The target is an antibiotic biosynthesis monooxygenase from Actinomycetes.

Target sequence: MFIVANELVVDEMNQAQFESAFAQSMRATLPGVPGLLRASLLAPRETGHGYVSTLEFESEDAYRAYLESSAFRAAHPWPGRVPLVSSSLSTYSVHTDLTGGDLAAPGE

Starting nanobody, numbered sequentially along the chain: QVQLQESGGGLVQPGGSLRLSCAASGDISRIAFLGWYRQSPGKQRELVATITARGNTDHVYSVKGRFTISRENAKNAWYLQMNSLKPEDTGVYYCHAAWSMWGGSWGQGTQVTVSS

The predicted pose of the binder on its target:
């Protein structure tokens, strides 16, 4: 599993418009992307922190194919986008993954 | 950071040719695709052609067979070869590099004017 984290720092005055427009672009372009398992927009809980958009792919190859796709191009440009203060992209391979039954108490 | 600069615009007669260039600097290895877009006065910016990091190209129907997008890796440059130009091709041409949702950079634009 391959995770893409895109941090997006947005001025307070633009945050409502950013949330609406970014979520709209997610709903319009991400459904049906091959190998995409989950997509989230995380809102910060601390002042001065940015939003984080996460994409979880089956593999790095699925992510690389997404970057070649019409779905990726459809978000550029996106109507109603606001200026960002900054953005930063990070990618991760999942090292350890505990889910469902892995988190259940043993033997009880 | 990626910085983009367009050049090669100008005034040309109908049927003429121009070659636009987009020079990139900074962290260019992150670019997933580059697009050429154009904007006529009073209209929205519209896609013209794209090329992906793997070299796959696409052109909108109205320019297919007349315009060709390409990349020269040795110079970190992208091109739009425009042949058989028509008055309706007049506008400001922008290059745009993208690497993530909302992650991208625009050039400043170069004017193309097609008139007799």
């Amino acid at each position: 599993m391959f995770i893409v984290a895109n941090e997006l720092v947005v001025d307070e005055m633009n945050q409502a418009q950013f949330e609406s427009a970014f979520a709209q672009s997610m709903r319009a372009t991400l459904p049906g992307v091959p190998g995409l398992l989950r997509a989230s927009l995380l809102a910060p809980r601390e002042t001065g922190h940015g939003y984080v958009s996460t994409l979880e792919f089956e593999s790095e190859d699925a992510y690389r194919a997404y970057l070649e796709s019409s779905a990726f191009r459809a978000a550029h440009p996106w109507p109603g986008r606001v200026p960002l203060v900054s953005s930063s992209l990070s990618t991760y391979s999942v090292h350890t993954d505990l889910t469902g039954g892995d988190l259940a108490a043993p033997g009880e | 950071q990626v910085q983009l600069q367009e050049s090669g615009g100008g005034l040309v007669q109908p049927g003429g040719s121009l070659r636009l260039s987009c020079a990139a600097s900074g962290d260019i290895s992150r670019i997933a695709f580059l697009g050429w877009y154009r904007q006529s006065p009073g209209k929205q910016r519209e896609l013209v052609a794209t090329i992906t990091a793997r070299g796959n190209t696409d052109h909108v129907y109205s320019v297919k067979g007349r315009f060709t997008i390409s990349r020269e890796n040795a110079k970190n440059a992208w091109y739009l070869q425009m042949n058989s130009l028509k008055p309706e091709d007049t506008g400001v041409y922008y290059c745009h590099a993208a690497w993530s949702m909302w992650g991208g950079s625009w050039g400043q634009g170069t004017q193309v004017t097609v008139s007799s």

None of these binders has been made or tested, so all structures and effects on binding are computed predictions.

The first design carries Arg54Tyr in CDR2 and, by the model, is about as likely to bind as the starting nanobody. Tyrosine, like arginine, rests against target Glu68 and hydrogen-bonds to it through the backbone. That bond needs no particular side chain, which may be why the positive charge is dispensable. The starting sequence remains the current lead.

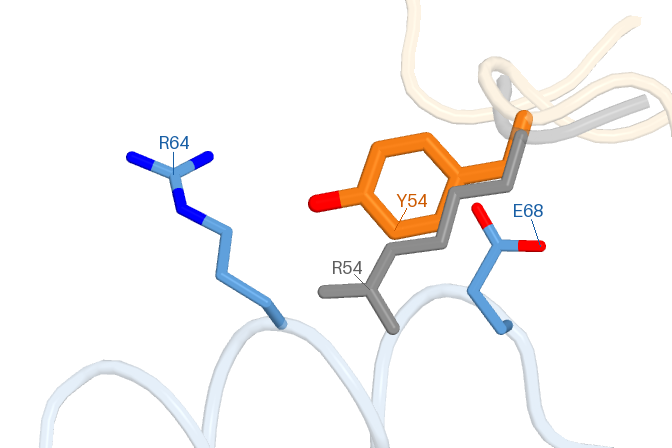
Arg54Tyr beside target Arg64 and Glu68, with the old side chain in gray, the new one in orange and target residues in blue. These views use one predicted model apiece and draw its polar contacts as dashes; the text counts only contacts that most of the models share.

Trp102Gln, in CDR3, makes the nanobody far less likely to bind in the model. The tryptophan lies among target Phe18, Ala21, Phe22, Trp78, Arg81 and Leu84, with a backbone hydrogen bond to Arg81. With glutamine, no reliable complex is predicted. A smaller, polar side chain probably cannot fill this largely hydrophobic pocket, and Trp102 stays.

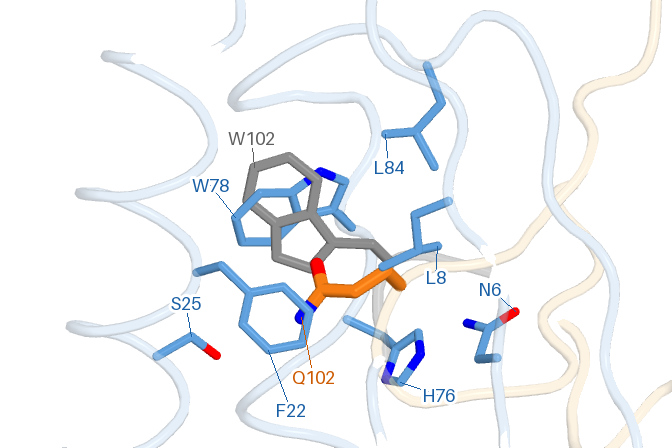
Trp102Gln with target Leu8, Phe22, Trp78 and Leu84.

The next design combines Thr52Val and Ala53Thr in CDR2 with Ala98Leu in CDR3, and its predicted chance of binding falls sharply. In the current lead, Thr52 hydrogen-bonds to target Glu68, Ala53 only grazes that residue, and Ala98 sits against target Phe72 and His76. The variant has no dependable placement. Valine removes a hydroxyl and leucine may crowd its neighbors, but the effects cannot be separated. None is kept.

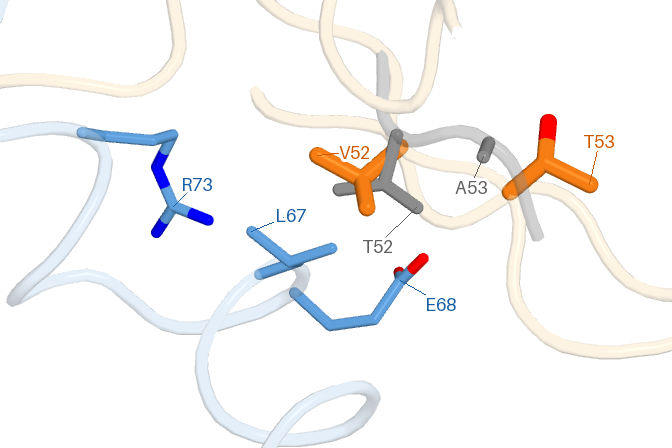
Thr52Val and Ala53Thr, laid onto the earlier design's pose, near target Leu67, Glu68 and Arg73.

With Arg30Phe in CDR1, Asn56Met in CDR2 and Ser100Asp in CDR3, the model again finds binding far less likely. Before the change, Arg30 brushes target Leu89, Asn56 hydrogen-bonds to target Glu68, and Ser100 bonds to target Asn6 and His76 while touching Leu89. Afterward the model cannot settle on a complex. Losing the amide at 56 or adding a charge at 100 could each contribute, and the set is dropped.

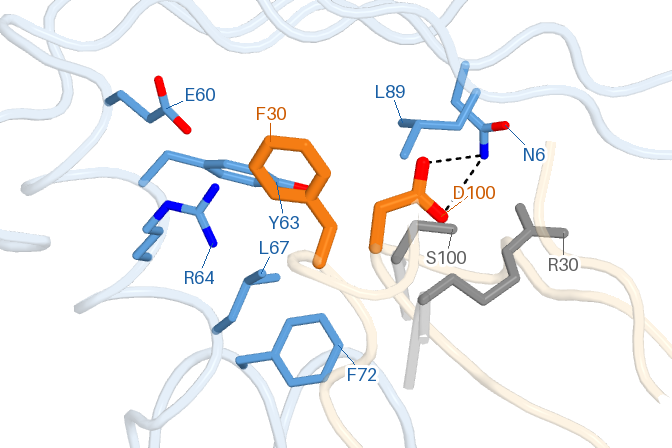
Ser100Asp and Arg30Phe with target Asn6, Tyr63, Leu67 and Leu89.

Phe33Val in CDR1, together with Thr52Ser and Ala53Leu, gives a design less likely to bind, by the model. Phe33 spans target Phe72, Arg73 and His76, whereas valine reaches only Phe72. Ser52 preserves the hydrogen bond to target Glu68, Leu53 finds no lasting partner, and binder Trp102 loses target Leu84. The shorter side chain at 33 is a plausible but unisolated cause. The current lead is unchanged.

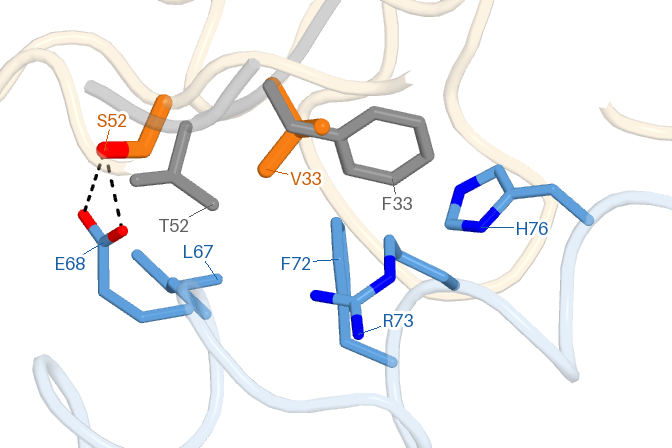
Phe33Val and Thr52Ser with target Glu68, Phe72, Arg73 and His76.

Phe33Leu on its own makes binding more likely in the model. Leucine holds on to target Phe72 and Arg73 but gives up His76, and binder Trp102 gains a hydrogen bond to target Ser25. A medium-sized hydrophobic residue may fit against this helix more comfortably than a ring, though the contacts alone do not show why. This design becomes the current lead.

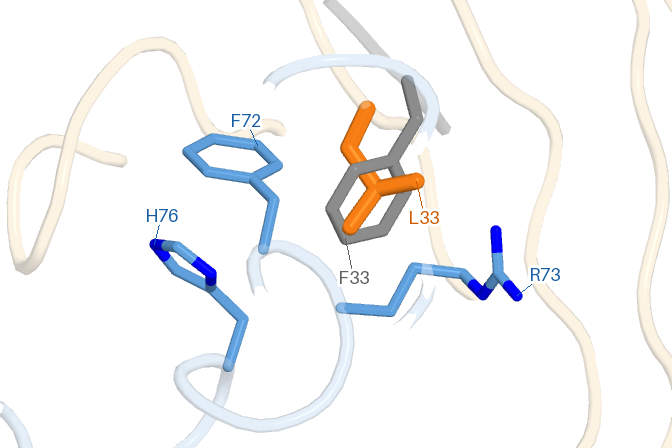
Phe33Leu with target Phe72, Arg73 and His76.

Thr52Lys leaves the nanobody much less likely to bind, according to the model. Threonine packs against target Glu68 and hydrogen-bonds to it, and although lysine might seem a natural partner for glutamate, no credible complex emerges. The site probably suits a short hydroxyl side chain and lacks room for a long one. Thr52 stays.

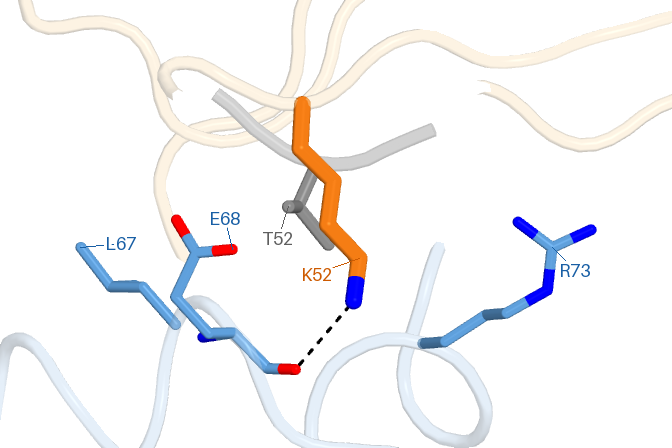
Thr52Lys near target Leu67, Glu68 and Arg73.

Combining Arg54Tyr with the CDR3 mutations Met101Tyr and Gly103Thr leaves the predicted likelihood of binding about the same. Tyr54 keeps the contacts with target Glu68. Tyr101 retains methionine's backbone bond to target Asn6 and its packing on Phe22, Met26, Leu30 and Ala75, while reaching Leu55 and hydrogen-bonding to Ser25 and the Met26 backbone. Thr103, like the glycine, hardly meets the target, and binder Ser100 gains a bond to target Tyr63. Why the added contacts bring no benefit is unclear, and the current lead stands.

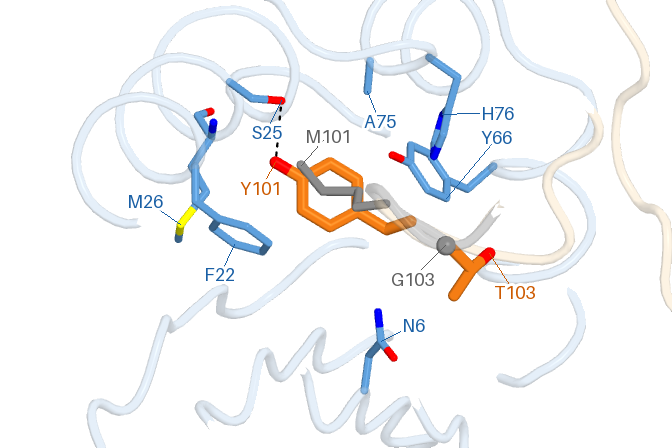
Met101Tyr and Gly103Thr with target Asn6, Phe22, Ser25 and Met26.

A design with Ile28Val in CDR1, Ser100Gly and Met101Tyr is more likely to bind, by the model. Neither residue at 28 makes steady contact. Gly100 gives up serine's hydrogen bonds to target Asn6 and His76 and only skims the surface. Tyr101 extends methionine's packing to target Leu55 and His76, and bonds to Ser25 and the backbones of Ser25 and Met26. Binder His96 also picks up target Pro77. Glycine may let the loop seat the tyrosine better, but no mutation can be credited alone. All three enter the current lead.

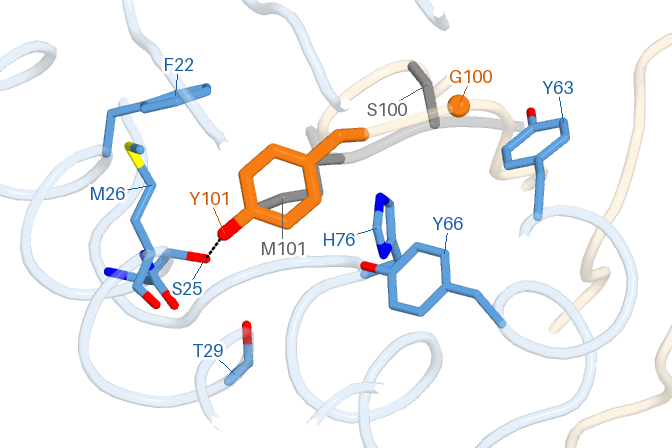
Met101Tyr and Ser100Gly with target Phe22, Ser25, Met26, Tyr63 and His76.

Gly103Thr, now alone, yields a design the model rates far more likely to bind. Where glycine made only glancing contacts, Thr103 forms a backbone hydrogen bond to target Arg81, and binder Trp102 reaches target Leu8. Binder Trp99 loses target Leu89, and the bonds from binder Tyr101 to the target's Ser25 backbone and from Trp102 to Ser25 go too. Threonine restricts the backbone more than glycine and may hold the loop in a favorable shape. The earlier design containing it, which still had Ser100, showed no gain, so the effect seems to depend on context. This is the new current lead.

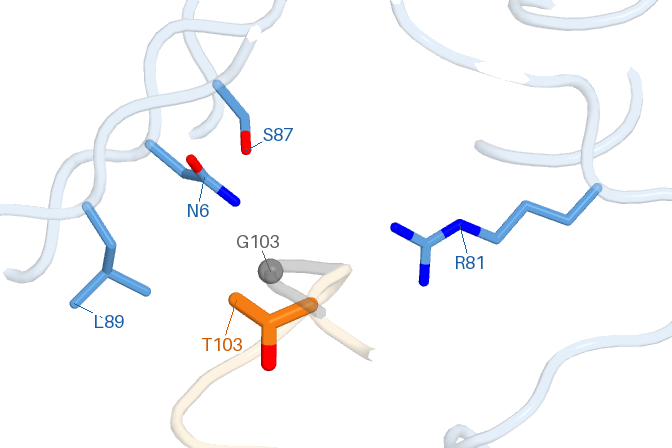
Gly103Thr with target Asn6, Arg81, Ser87 and Leu89.

Leu33Lys sharply lowers the modelled chance of binding. Lysine still lies against target Phe72 and Arg73 and adds hydrogen bonds to the backbones of Phe72 and Ala75. However, binder His96 and Ala98 both lose target His76, and Ala98 also loses Phe72. A charge in this hydrophobic patch appears to disturb more than its new bonds repay, so Leu33 stays.

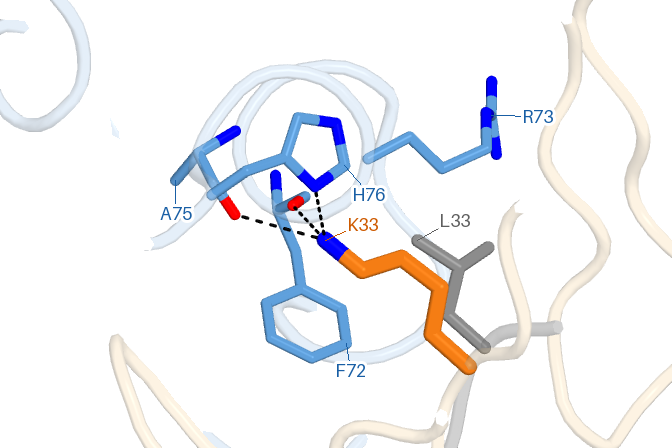
Leu33Lys with target Phe72, Arg73, Ala75 and His76.

His96Met, at the base of CDR3, is less likely to bind than the current lead in the model. Histidine packs against target His76 and Pro77, while methionine scarcely reaches His76. Further along the binder loop, Tyr101 loses target His76, Trp102 loses target Leu8, and Thr103 loses its bond to target Arg81. The flat ring may brace the whole loop, and it is retained.

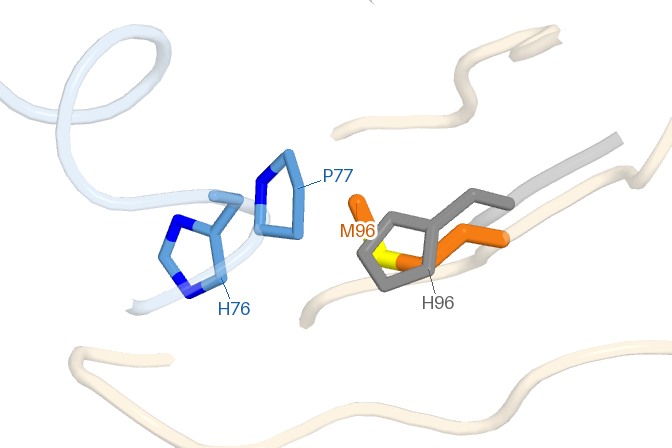
His96Met with target His76 and Pro77.

For Gly100Asp, the model predicts that binding is far less likely. Aspartate keeps the backbone bond that glycine makes to target His76 in the current lead, and adds a bond to target Asn6 and packing on Leu89. Yet binder His96 comes away from target His76 and Pro77, and binder Arg30 loses its bond to the target's Leu89 backbone. Serine was tolerated here, so the likely trouble is a larger, charged group in mostly nonpolar surroundings. Gly100 stays.

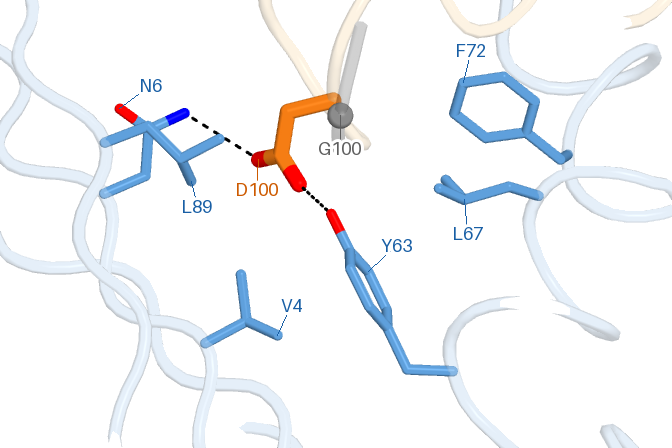
Gly100Asp with target Val4, Asn6, Tyr63, Leu67, Phe72 and Leu89.

Leu33Thr, Ala53Lys and the CDR3 mutation Gly104Glu together make binding less likely, by the model. Thr33 keeps target Arg73 but loses Phe72, and Lys53, like alanine, only grazes target Glu68. Glu104 replaces a faint contact with a salt bridge to target Arg81 and packing on Pro77. Meanwhile, binder Thr103 loses its bond to that arginine and Trp102 loses target Leu8. Either the thinner packing at 33 or the changes around 104 could be responsible. The set is not kept.

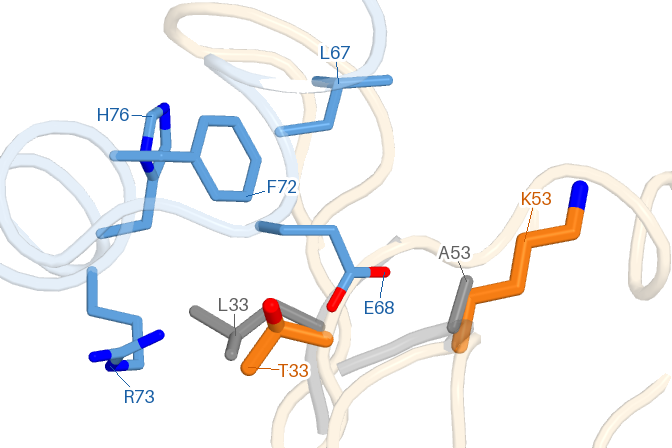
Leu33Thr and Ala53Lys with target Glu68, Phe72 and Arg73.

The model judges Tyr101Leu much less likely to bind. Leucine keeps the backbone bond to target Asn6 and the packing on Phe22, but loses Met26, Leu30, Leu55, Ala75 and His76, along with the hydrogen bonds to Ser25 and Met26. Binder Ala32 and His96 also lose contacts. Since methionine reached much of this pocket, leucine's shorter, branched shape is probably at fault as well as the missing hydroxyl. Tyr101 stays.

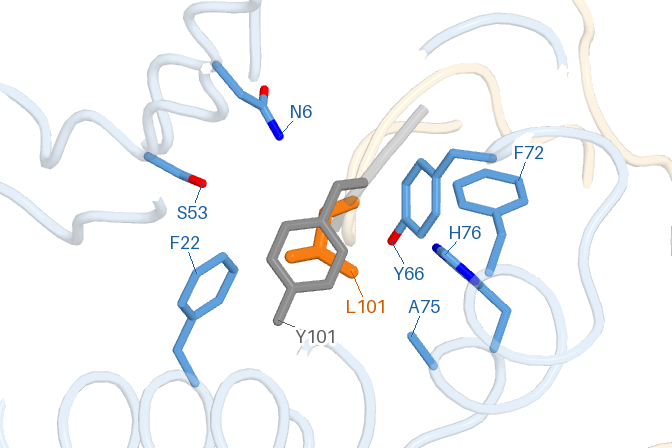
Tyr101Leu with target Asn6, Phe22, Ala75 and His76.

Arg54Ile makes no appreciable difference to the predicted chance of binding. Isoleucine keeps the backbone hydrogen bond and packing with target Glu68, as tyrosine did, again suggesting that the main chain does the work. The current lead keeps arginine.

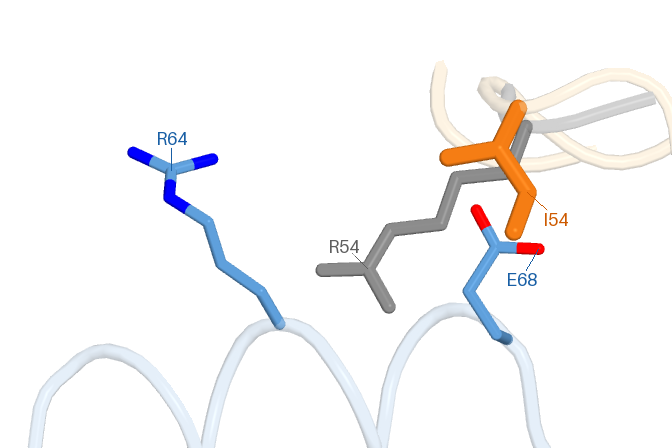
Arg54Ile beside target Arg64 and Glu68.

With Gly104Thr, the nanobody is less likely to bind in the model. Glycine merely brushes target Arg81, whereas threonine hydrogen-bonds to it and packs on target His76. As in the Glu104 design, though, binder Thr103 loses its backbone bond to Arg81 and Trp102 loses target Leu8. A side chain here seems to displace the preceding residues, so Gly104 stays.

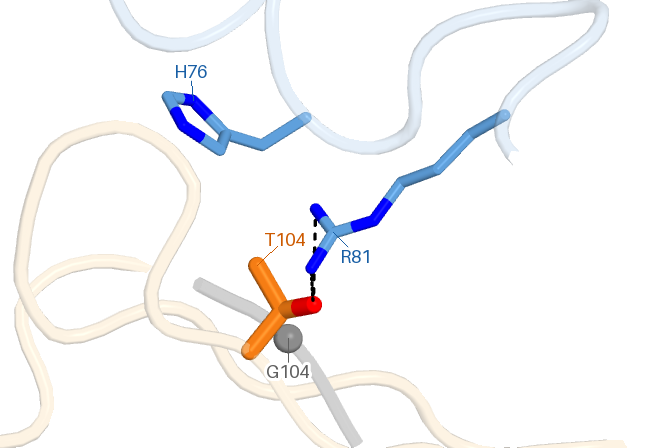
Gly104Thr with target His76 and Arg81.

The best design overall carries Ile28Val, Phe33Leu, Ser100Gly, Met101Tyr and Gly103Thr. By the model, it is far more likely to bind than the starting nanobody, and its interface is predicted with confidence.

Final sequence: QVQLQESGGGLVQPGGSLRLSCAASGDVSRIALLGWYRQSPGKQRELVATITARGNTDHVYSVKGRFTISRENAKNAWYLQMNSLKPEDTGVYYCHAAWGYWTGSWGQGTQVTVSS

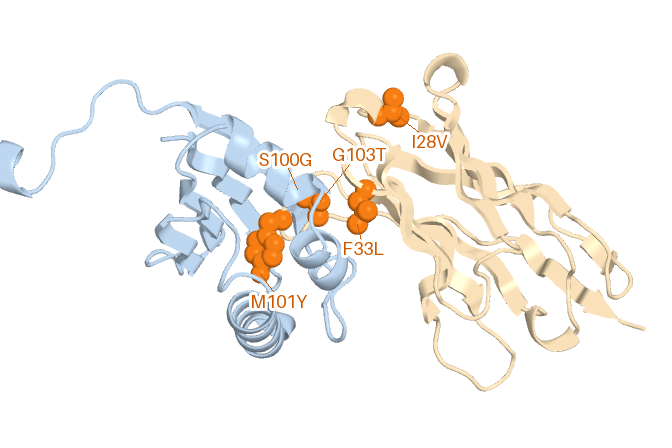
The whole final complex, with the target in pale blue, the binder in pale orange and the side chains that differ from the start as orange spheres.

The predictions favor a binder anchored by neighboring aromatic residues in CDR3. Tyr101 fills the pocket lined by target Phe22, Met26, Leu30 and Leu55 while hydrogen-bonding to Ser25, and Trp102 lies among target Leu8, Phe18, Phe22 and Trp78. Around them, the model prefers glycine at 100 and 104, threonine at 103 for its backbone bond to target Arg81, and histidine at 96 against target His76 and Pro77.

Outside CDR3, the predictions favor a medium-sized hydrophobic residue at 33 against target Phe72 and Arg73, and a short hydroxyl side chain at 52 facing target Glu68, while position 54 accepts varied side chains. They argue against shrinking either aromatic anchor, placing lysine at 33 or 52 or aspartate at 100, and adding a hydrogen bond or salt bridge at the expense of the surrounding CDR3 contacts.